Designing a nanobody against an ABC transporter subunit

The target was the nucleotide-binding subunit of an ABC transporter, a family that uses ATP to move molecules across membranes. The site was a largely helical patch where acidic side chains lay beside aromatic ones. All structures and outcomes here were computed, so experiments might show different effects on binding.

Target sequence: MGNILEIKDLSKNFKGLKAVDGVSFAVEEGGITGLIGSNGAGKTTVFNMISGVFPPTAGHIIYKNKEITGMKPYHYTSMGIARTFQIMKPLASMSVLDNVASGALYGRKKYKSVKEAKEYAEEILHFTGLYERKDWLPGEMGTPFKKRLELARALATDPDMLLLDEVMAGLNPTETDEAVELIRKINENGTTILLIEHVMRAVANLCQKVVVMHHGEKITEGTPEMVMNDPYVIEIYLGKEEH

Starting nanobody: QVQLQESGGGLVAAGGSLRLSCAASGNTDSIRITGWYRQAPGKERELVASIFSGGLADYADSVKGRFTISRDNAKNTVYLAMASLKPEDTAVYYCAAAFLGDYGFGELSPDDYDYWGQGTQVTVSS

Computed backbone of the complex, before any changes:
Amino acid sequence: MGNILEIKDLSKNFKGLKAVDGVSFAVEEGGITGLIGSNGAGKTTVFNMISGVFPPTAGHIIYKNKEITGMKPYHYTSMGIARTFQIMKPLASMSVLDNVASGALYGRKKYKSVKEAKEYAEEILHFTGLYERKDWLPGEMGTPFKKRLELARALATDPDMLLLDEVMAGLNPTETDEAVELIRKINENGTTILLIEHVMRAVANLCQKVVVMHHGEKITEGTPEMVMNDPYVIEIYLGKEEH
Amino acid sequence: QVQLQESGGGLVAAGGSLRLSCAASGNTDSIRITGWYRQAPGKERELVASIFSGGLADYADSVKGRFTISRDNAKNTVYLAMASLKPEDTAVYYCAAAFLGDYGFGELSPDDYDYWGQGTQVTVSS
């Protein structure tokens, strides 16, 4: 399989601060790639540029062999890129089913009716383990199920590539294992995944490739085993991470 | 009423491949999930893989990475591509279909399926 995403010499400056400085990496189609590093390493800034929140200062983002650098978020969805977002005000007042159906309607599939979109949303809810809560409001659910709903809504857009930003934050070990299994199921259904995580056990379990960032730069990349045994990575990230 | 017909079973050497087909006829528009089950002699039927009408699939742990379930809506047919077959895969394979109700994904029991095929034998020799 080739690469679905190529990041080439990507940079972002904020008033002279180089938040991302000449970062290059690729995401293999059908794989799960991790983007790891300490706080302030530039990981979220990279995600924001990929998902069109703001344009890069320099460099290129190539998706499915097409230049997408600087495109707005709406265009990214139509191309099959999805990212998880917190459920905000209008979505918080909608049922779990209507949240997922809105993702289906917003996404790139065309439905004959709202009913058809809701039928697909029901399948998503079964797939993600949310069906028994389909009529709940998001606020009636605890954090693990809210995060699961965010994944379900993103999946409903019919993505080829899914960006996950710390979706396991705040989960206990059992909840983390359940999230890992759901992410694996999504990937096994053909969705390519790029994820930011700090839970190294999950990264080792899920990812085939890991990219390490430090102070806005790429340090190295490789399998989880190679990265976790890299002396430089151990010195700057795994052994010296701030508390 | 829906009828399901399996085909593609047979004898194959270990490491080999087979592709099973489940052709549906009748009132097929109401089917929301299709599953492949298998039953070895003296054992209970077990889920192998399932697929929703919208295309999402799930697999038993024992077959992940070796088996692929897929569907062709134009032909009303669901396929099970089986690769890297092991003697432990020897069983009668059944196709089953259901309307989607208050079931959780992967939690359907055989009793929850509305329609069943006759089964097709898969034998994997060592």

Numbering runs sequentially along each chain, with no antibody scheme. At the start, the nanobody's R32 in CDR1 formed salt bridges with target E122 and E123. CDR2 stretched from target E123 across H126 and F127 to K185 and N189, while CDR3 also lay against H126. Each trial edited the best nanobody so far, called the reference, and was compared with it.

Trial 1 combined F52R and G54H in CDR2 with D102N in CDR3, and was predicted to be strongly deleterious. The nanobody's F52 had rested on target E123 and H126, the G54 backbone had hydrogen bonded to E123, and D102 had only grazed target Y131. The variant had no reliable binding pose. Losing the ring at 52 or crowding position 54 could have been responsible, and the reference stayed.

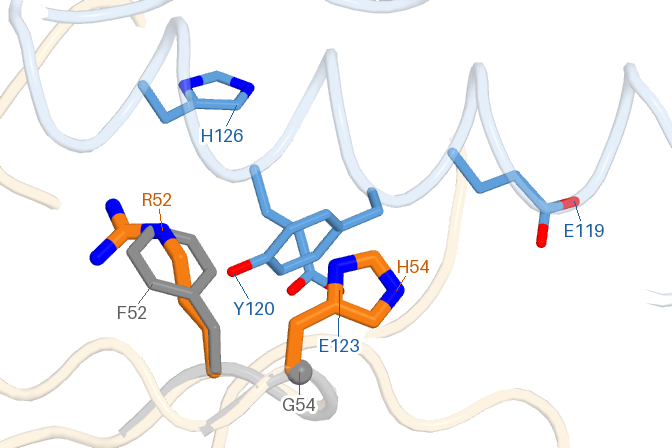
G54H and F52R laid onto the earlier pose, with old side chains gray, new ones orange, and target E119, Y120, E123 and H126 blue. Here and below, any dashes link polar atoms that lie close in one sampled model; only those that persist from model to model count as bonds in the text.

Trial 2 made S53T, G54D, L56Y and D58E, all in CDR2, and the calculation strongly disfavored them. The nanobody's S53 and G54 had hydrogen bonded to target E123, L56 had sat against target I124, F127 and N189, and D58 against K185. The variant could not be placed with confidence and was dropped. An aspartate beside E123 may have been repelled, though no edit was tested separately.

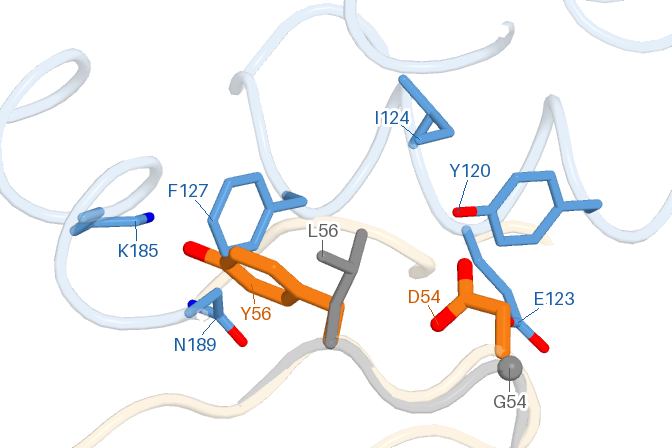
L56Y and G54D laid onto the earlier pose, near target E123, I124, F127 and N189.

Trial 3, D58N alone in CDR2, was predicted to be beneficial. The aspartate had leaned on target K185 without forming a salt bridge, whereas the asparagine hydrogen bonded to it. The nanobody's G54 backbone also gained a hydrogen bond to target K109. Removing a negative charge beside a lysine can sound costly, but a neutral amide may have better suited a surface that also carried E188. This variant became the reference.

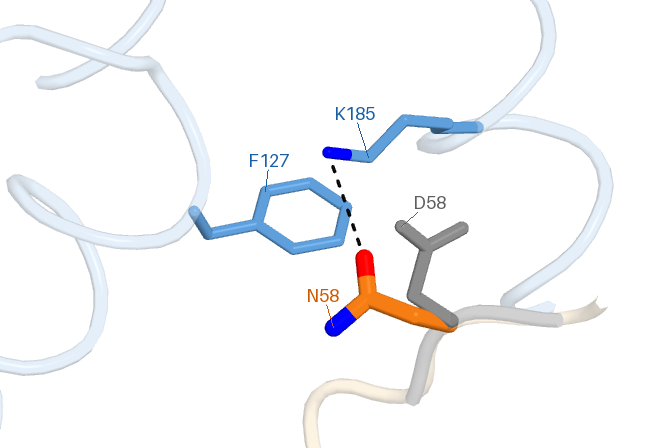
D58N with target F127 and K185.

In trial 4, F52L, G54T and N58Y in CDR2 came with F105Y in CDR3, a set strongly disfavored by the calculation. In the reference, F52 had covered target E123, H126 and F127, and F105 had lain against target T128 and G129. The edits also altered G54 and removed the amide that bonded to target K185. With no dependable pose, the cause remained unclear, and none was kept.

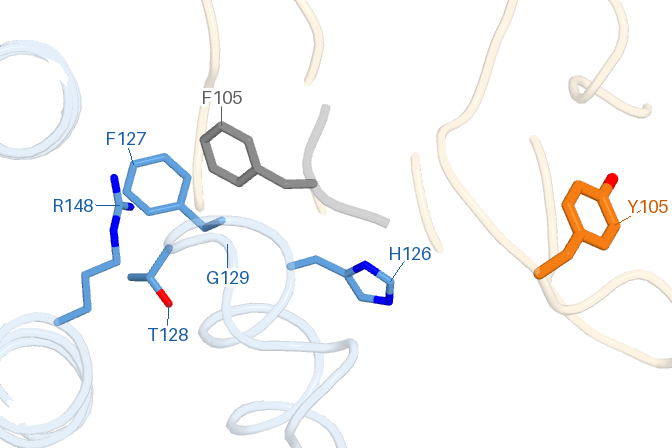
F105Y laid onto the earlier pose, near target H126, F127, T128, G129 and R148.

Trial 5 tested F52K by itself, and the predicted effect was strongly deleterious. The phenylalanine's packing on target E123, H126 and F127 gave way to no credible pose at all. Lysine might seem a natural partner for E123, but the result suggested that a flat ring against the target's aromatic residues mattered more than an opposite charge. The reference kept F52.

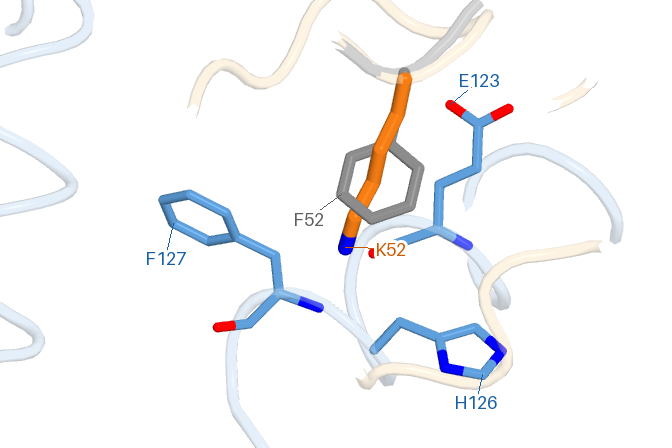
F52K laid onto the earlier pose, near target E123, H126 and F127.

Trial 6 brought together F52Y and Y59D in CDR2 with G101A and Y103F in CDR3, and the calculation strongly disfavored the combination. The nanobody's F52 and Y103 had both packed against target H126, while G101 had brushed H126 and Y59 had brushed target E188. No trustworthy pose emerged, so the set was discarded. Both aromatic swaps preserved a ring, and the aspartate near E188 was one possible source of trouble.

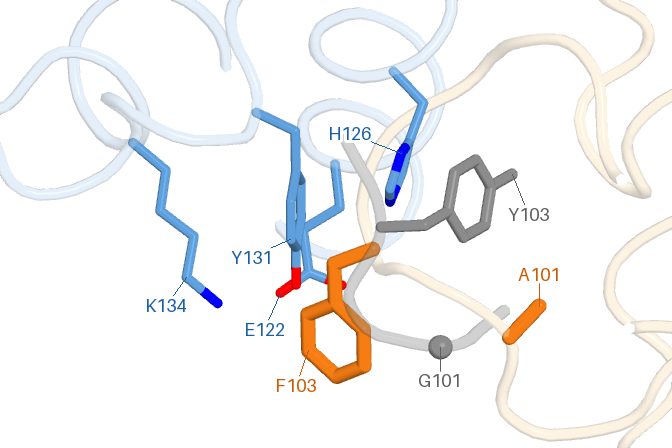
Y103F and G101A laid onto the earlier pose, near target E122, H126, Y131 and K134.

Trial 7, with A57P in CDR2 and L100E and Y103D in CDR3, was predicted to be strongly deleterious. The A57 backbone had hydrogen bonded to target N189, L100 had packed on target E123 and H126, and Y103 on H126. The variant lacked a convincing pose and was set aside. Proline has no backbone NH to donate, and the new carboxylates replaced packing surfaces near an acidic helix, so any of the edits could have hurt.

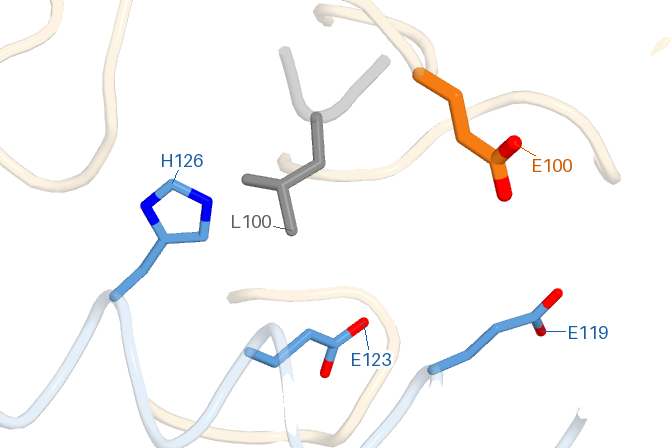
L100E laid onto the earlier pose, near target E119, E123 and H126.

Trial 8 combined F52Y and S53T in CDR2 with E107Q in CDR3, and was strongly favored by the calculation. Y52 kept the ring's packing on target E123, H126 and F127, and added hydrogen bonds to H126 and the backbone of F127. T53 lost the serine's hydrogen bond and only skimmed E123, while position 107 made no steady contact before or after. The nanobody's L100 also gained packing on target Y131.

The tyrosine hydroxyl was the most plausible source of the gain, although it was not isolated. F52Y and S53T had each appeared in a disfavored set, which showed how little a combined result can say about one member. All three edits entered the reference.

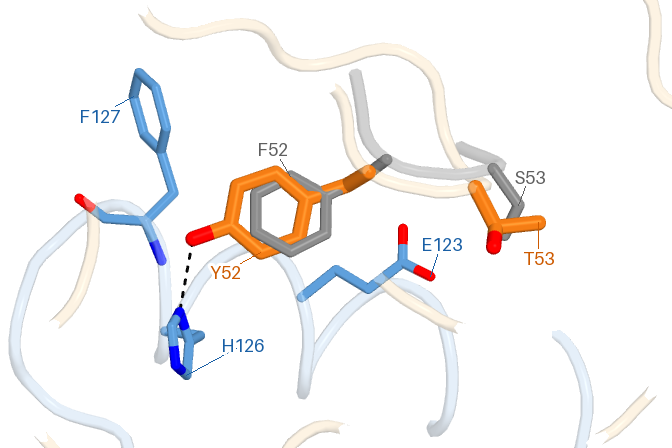
F52Y and S53T with target E123, H126 and F127.

Trial 9 made G54I and G55P in CDR2 along with F99R and D102P in CDR3, and these were predicted to be beneficial. I54 retained the glycine's backbone hydrogen bond to target E123 and added packing on Y120, E123 and I124. P55 lightly touched target K109 as well as N189, P102 newly grazed target Y131 and E132, and position 99 remained without steady contact. The nanobody's T53 now packed on and hydrogen bonded to E123, while R32 lost some packing on target E119.

Isoleucine probably filled a hydrophobic spot that glycine had left empty, and the prolines may have stiffened their loops. Position 54 evidently had room for a side chain, though the credit could not be divided. The whole set was carried forward.

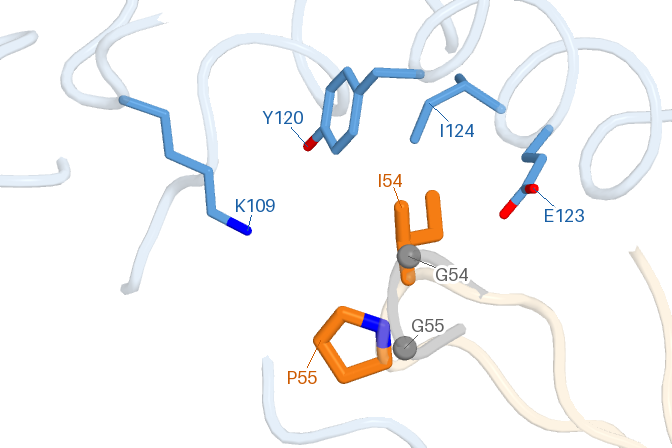
G54I and G55P with target K109, Y120, E123 and I124.

Trial 10 joined Y52R in CDR2 to Y103F and L108M in CDR3, with a strongly deleterious predicted effect. Y52 had supplied packing and hydrogen bonds around target H126 and F127, Y103 had rested on H126, and L108 had barely reached it. The variant could not be reliably positioned, and the reference stood. Loss of the ring at 52 was the likeliest cause, given the result for lysine there.

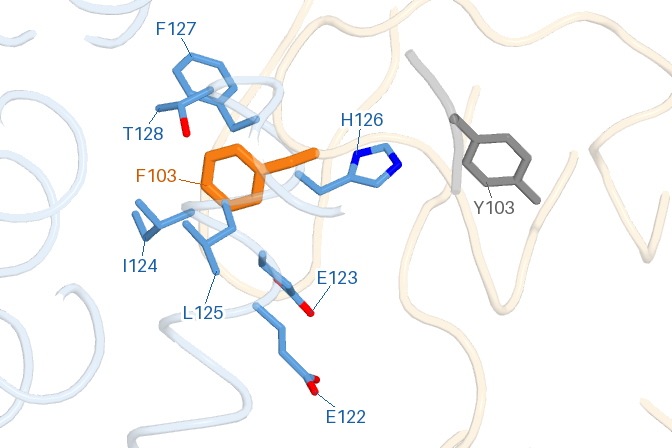
Y103F laid onto the earlier pose, near target residues E122 through T128.

Trial 11 made R32G in CDR1, L56G in CDR2, and Y103N and G106L in CDR3, which the calculation strongly disfavored. R32 had formed salt bridges with target E122 and E123, L56 had packed on target F127 and N189, and Y103 on H126, while G106 had no steady contact. Stripping away so much contact surface probably explained why no firm pose was found. The edits were dropped.

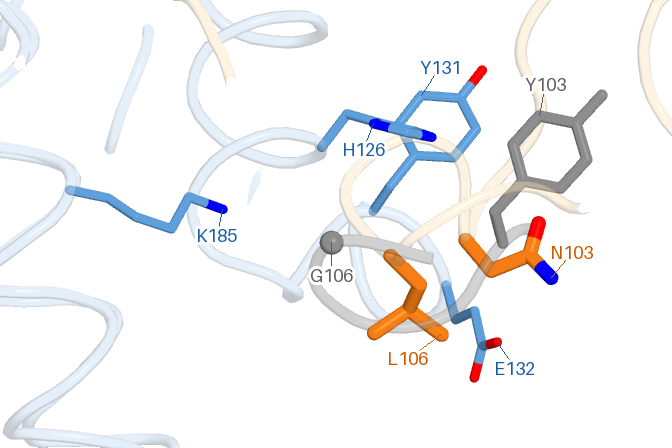
Y103N and G106L laid onto the earlier pose, near target H126, Y131, E132 and K185.

Trial 12, G101R alone in CDR3, was predicted to be about neutral. The glycine had lightly touched target H126 and Y131, whereas the arginine grazed only Y131, and the nanobody's Y103 stopped packing on H126. Position 101 apparently tolerated a large side chain without profiting from it, and the Y103 contact seemed dispensable in this setting. The reference was unchanged.

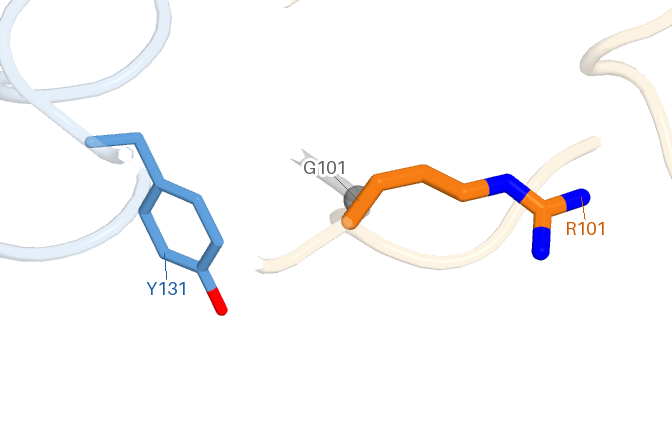
G101R with target Y131.

In trial 13, the CDR2 edits I54N, L56W, A57Q and N58E were strongly disfavored by the calculation. I54 had packed on target Y120, E123 and I124, and L56 on F127 and N189, while A57 and N58 had hydrogen bonded to N189 and K185 respectively. The variant had no dependable pose and was not kept. A polar residue in the hydrophobic spot, a bulky tryptophan and the returning negative charge at 58 were all plausible causes.

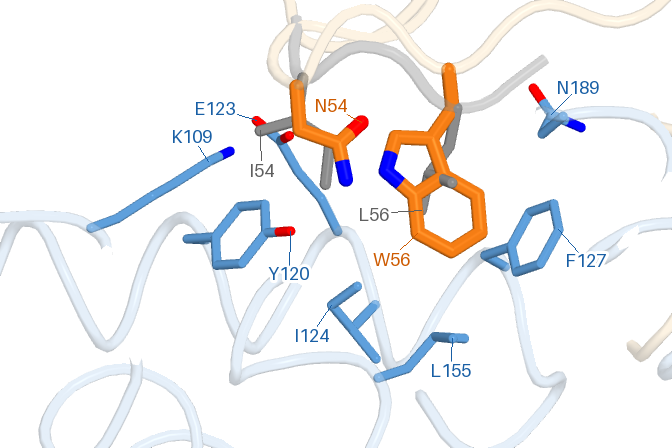
L56W and I54N laid onto the earlier pose, near target Y120, E123, I124, F127 and N189.

Trial 14 combined R32K and I33V in CDR1 with L100S and Y103F in CDR3, and was predicted to be strongly deleterious. Besides its salt bridges, R32 had hydrogen bonded to the backbone of target E119. L100 had packed across target E122, E123, H126 and Y131, with I33 grazing H126 and Y103 resting on it. No reliable pose remained, perhaps because lysine could not reproduce arginine's network or serine was too small to replace leucine. The reference stayed.

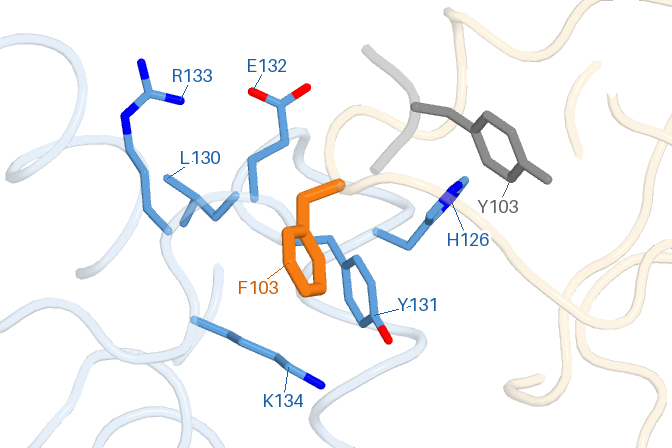
Y103F laid onto the earlier pose, near target H126, Y131, E132 and K134.

The best design overall came from trial 9 and carried F52Y, S53T, G54I, G55P, D58N, F99R, D102P and E107Q. The calculation strongly favored it over the start and modelled its interface with confidence.

Final nanobody: QVQLQESGGGLVAAGGSLRLSCAASGNTDSIRITGWYRQAPGKERELVASIYTIPLANYADSVKGRFTISRDNAKNTVYLAMASLKPEDTAVYYCAAARLGPYGFGQLSPDDYDYWGQGTQVTVSS

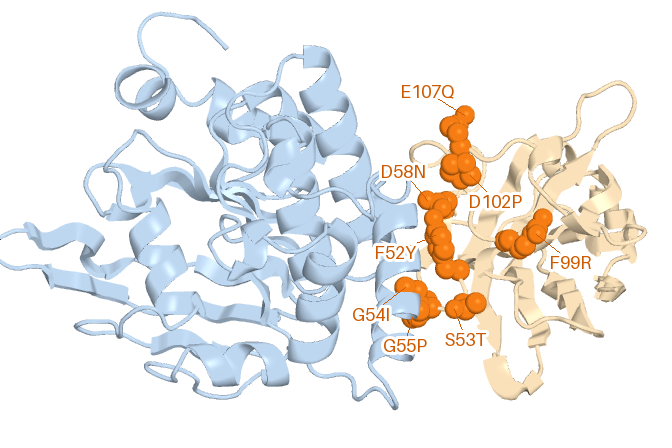
The whole final complex, with the target pale blue, the binder pale orange, and side chains that differ from the start as orange spheres.

For this target, the predictions favored a binder built around CDR2. They favored an aromatic ring at nanobody position 52, with tyrosine able to hydrogen bond to target H126 and the F127 backbone, and a neutral amide at 58 facing target K185. Those positions had support from single edits. The best design also used a small hydroxyl residue at 53 against target E123, and aliphatic side chains at 54, 56 and 100 against target Y120 and I124, F127, and H126 and Y131 respectively. Nanobody R32 paired with target E122 and E123, framework K64 paired with target E188, and the A57 backbone bonded to target N189.

The clearest thing to avoid was trading the ring at 52 for a flexible, positively charged side chain. The predictions also argued against adding acids near the target's glutamates or shrinking the side chains at 32, 56 and 100, though those warnings rested mainly on combined edits.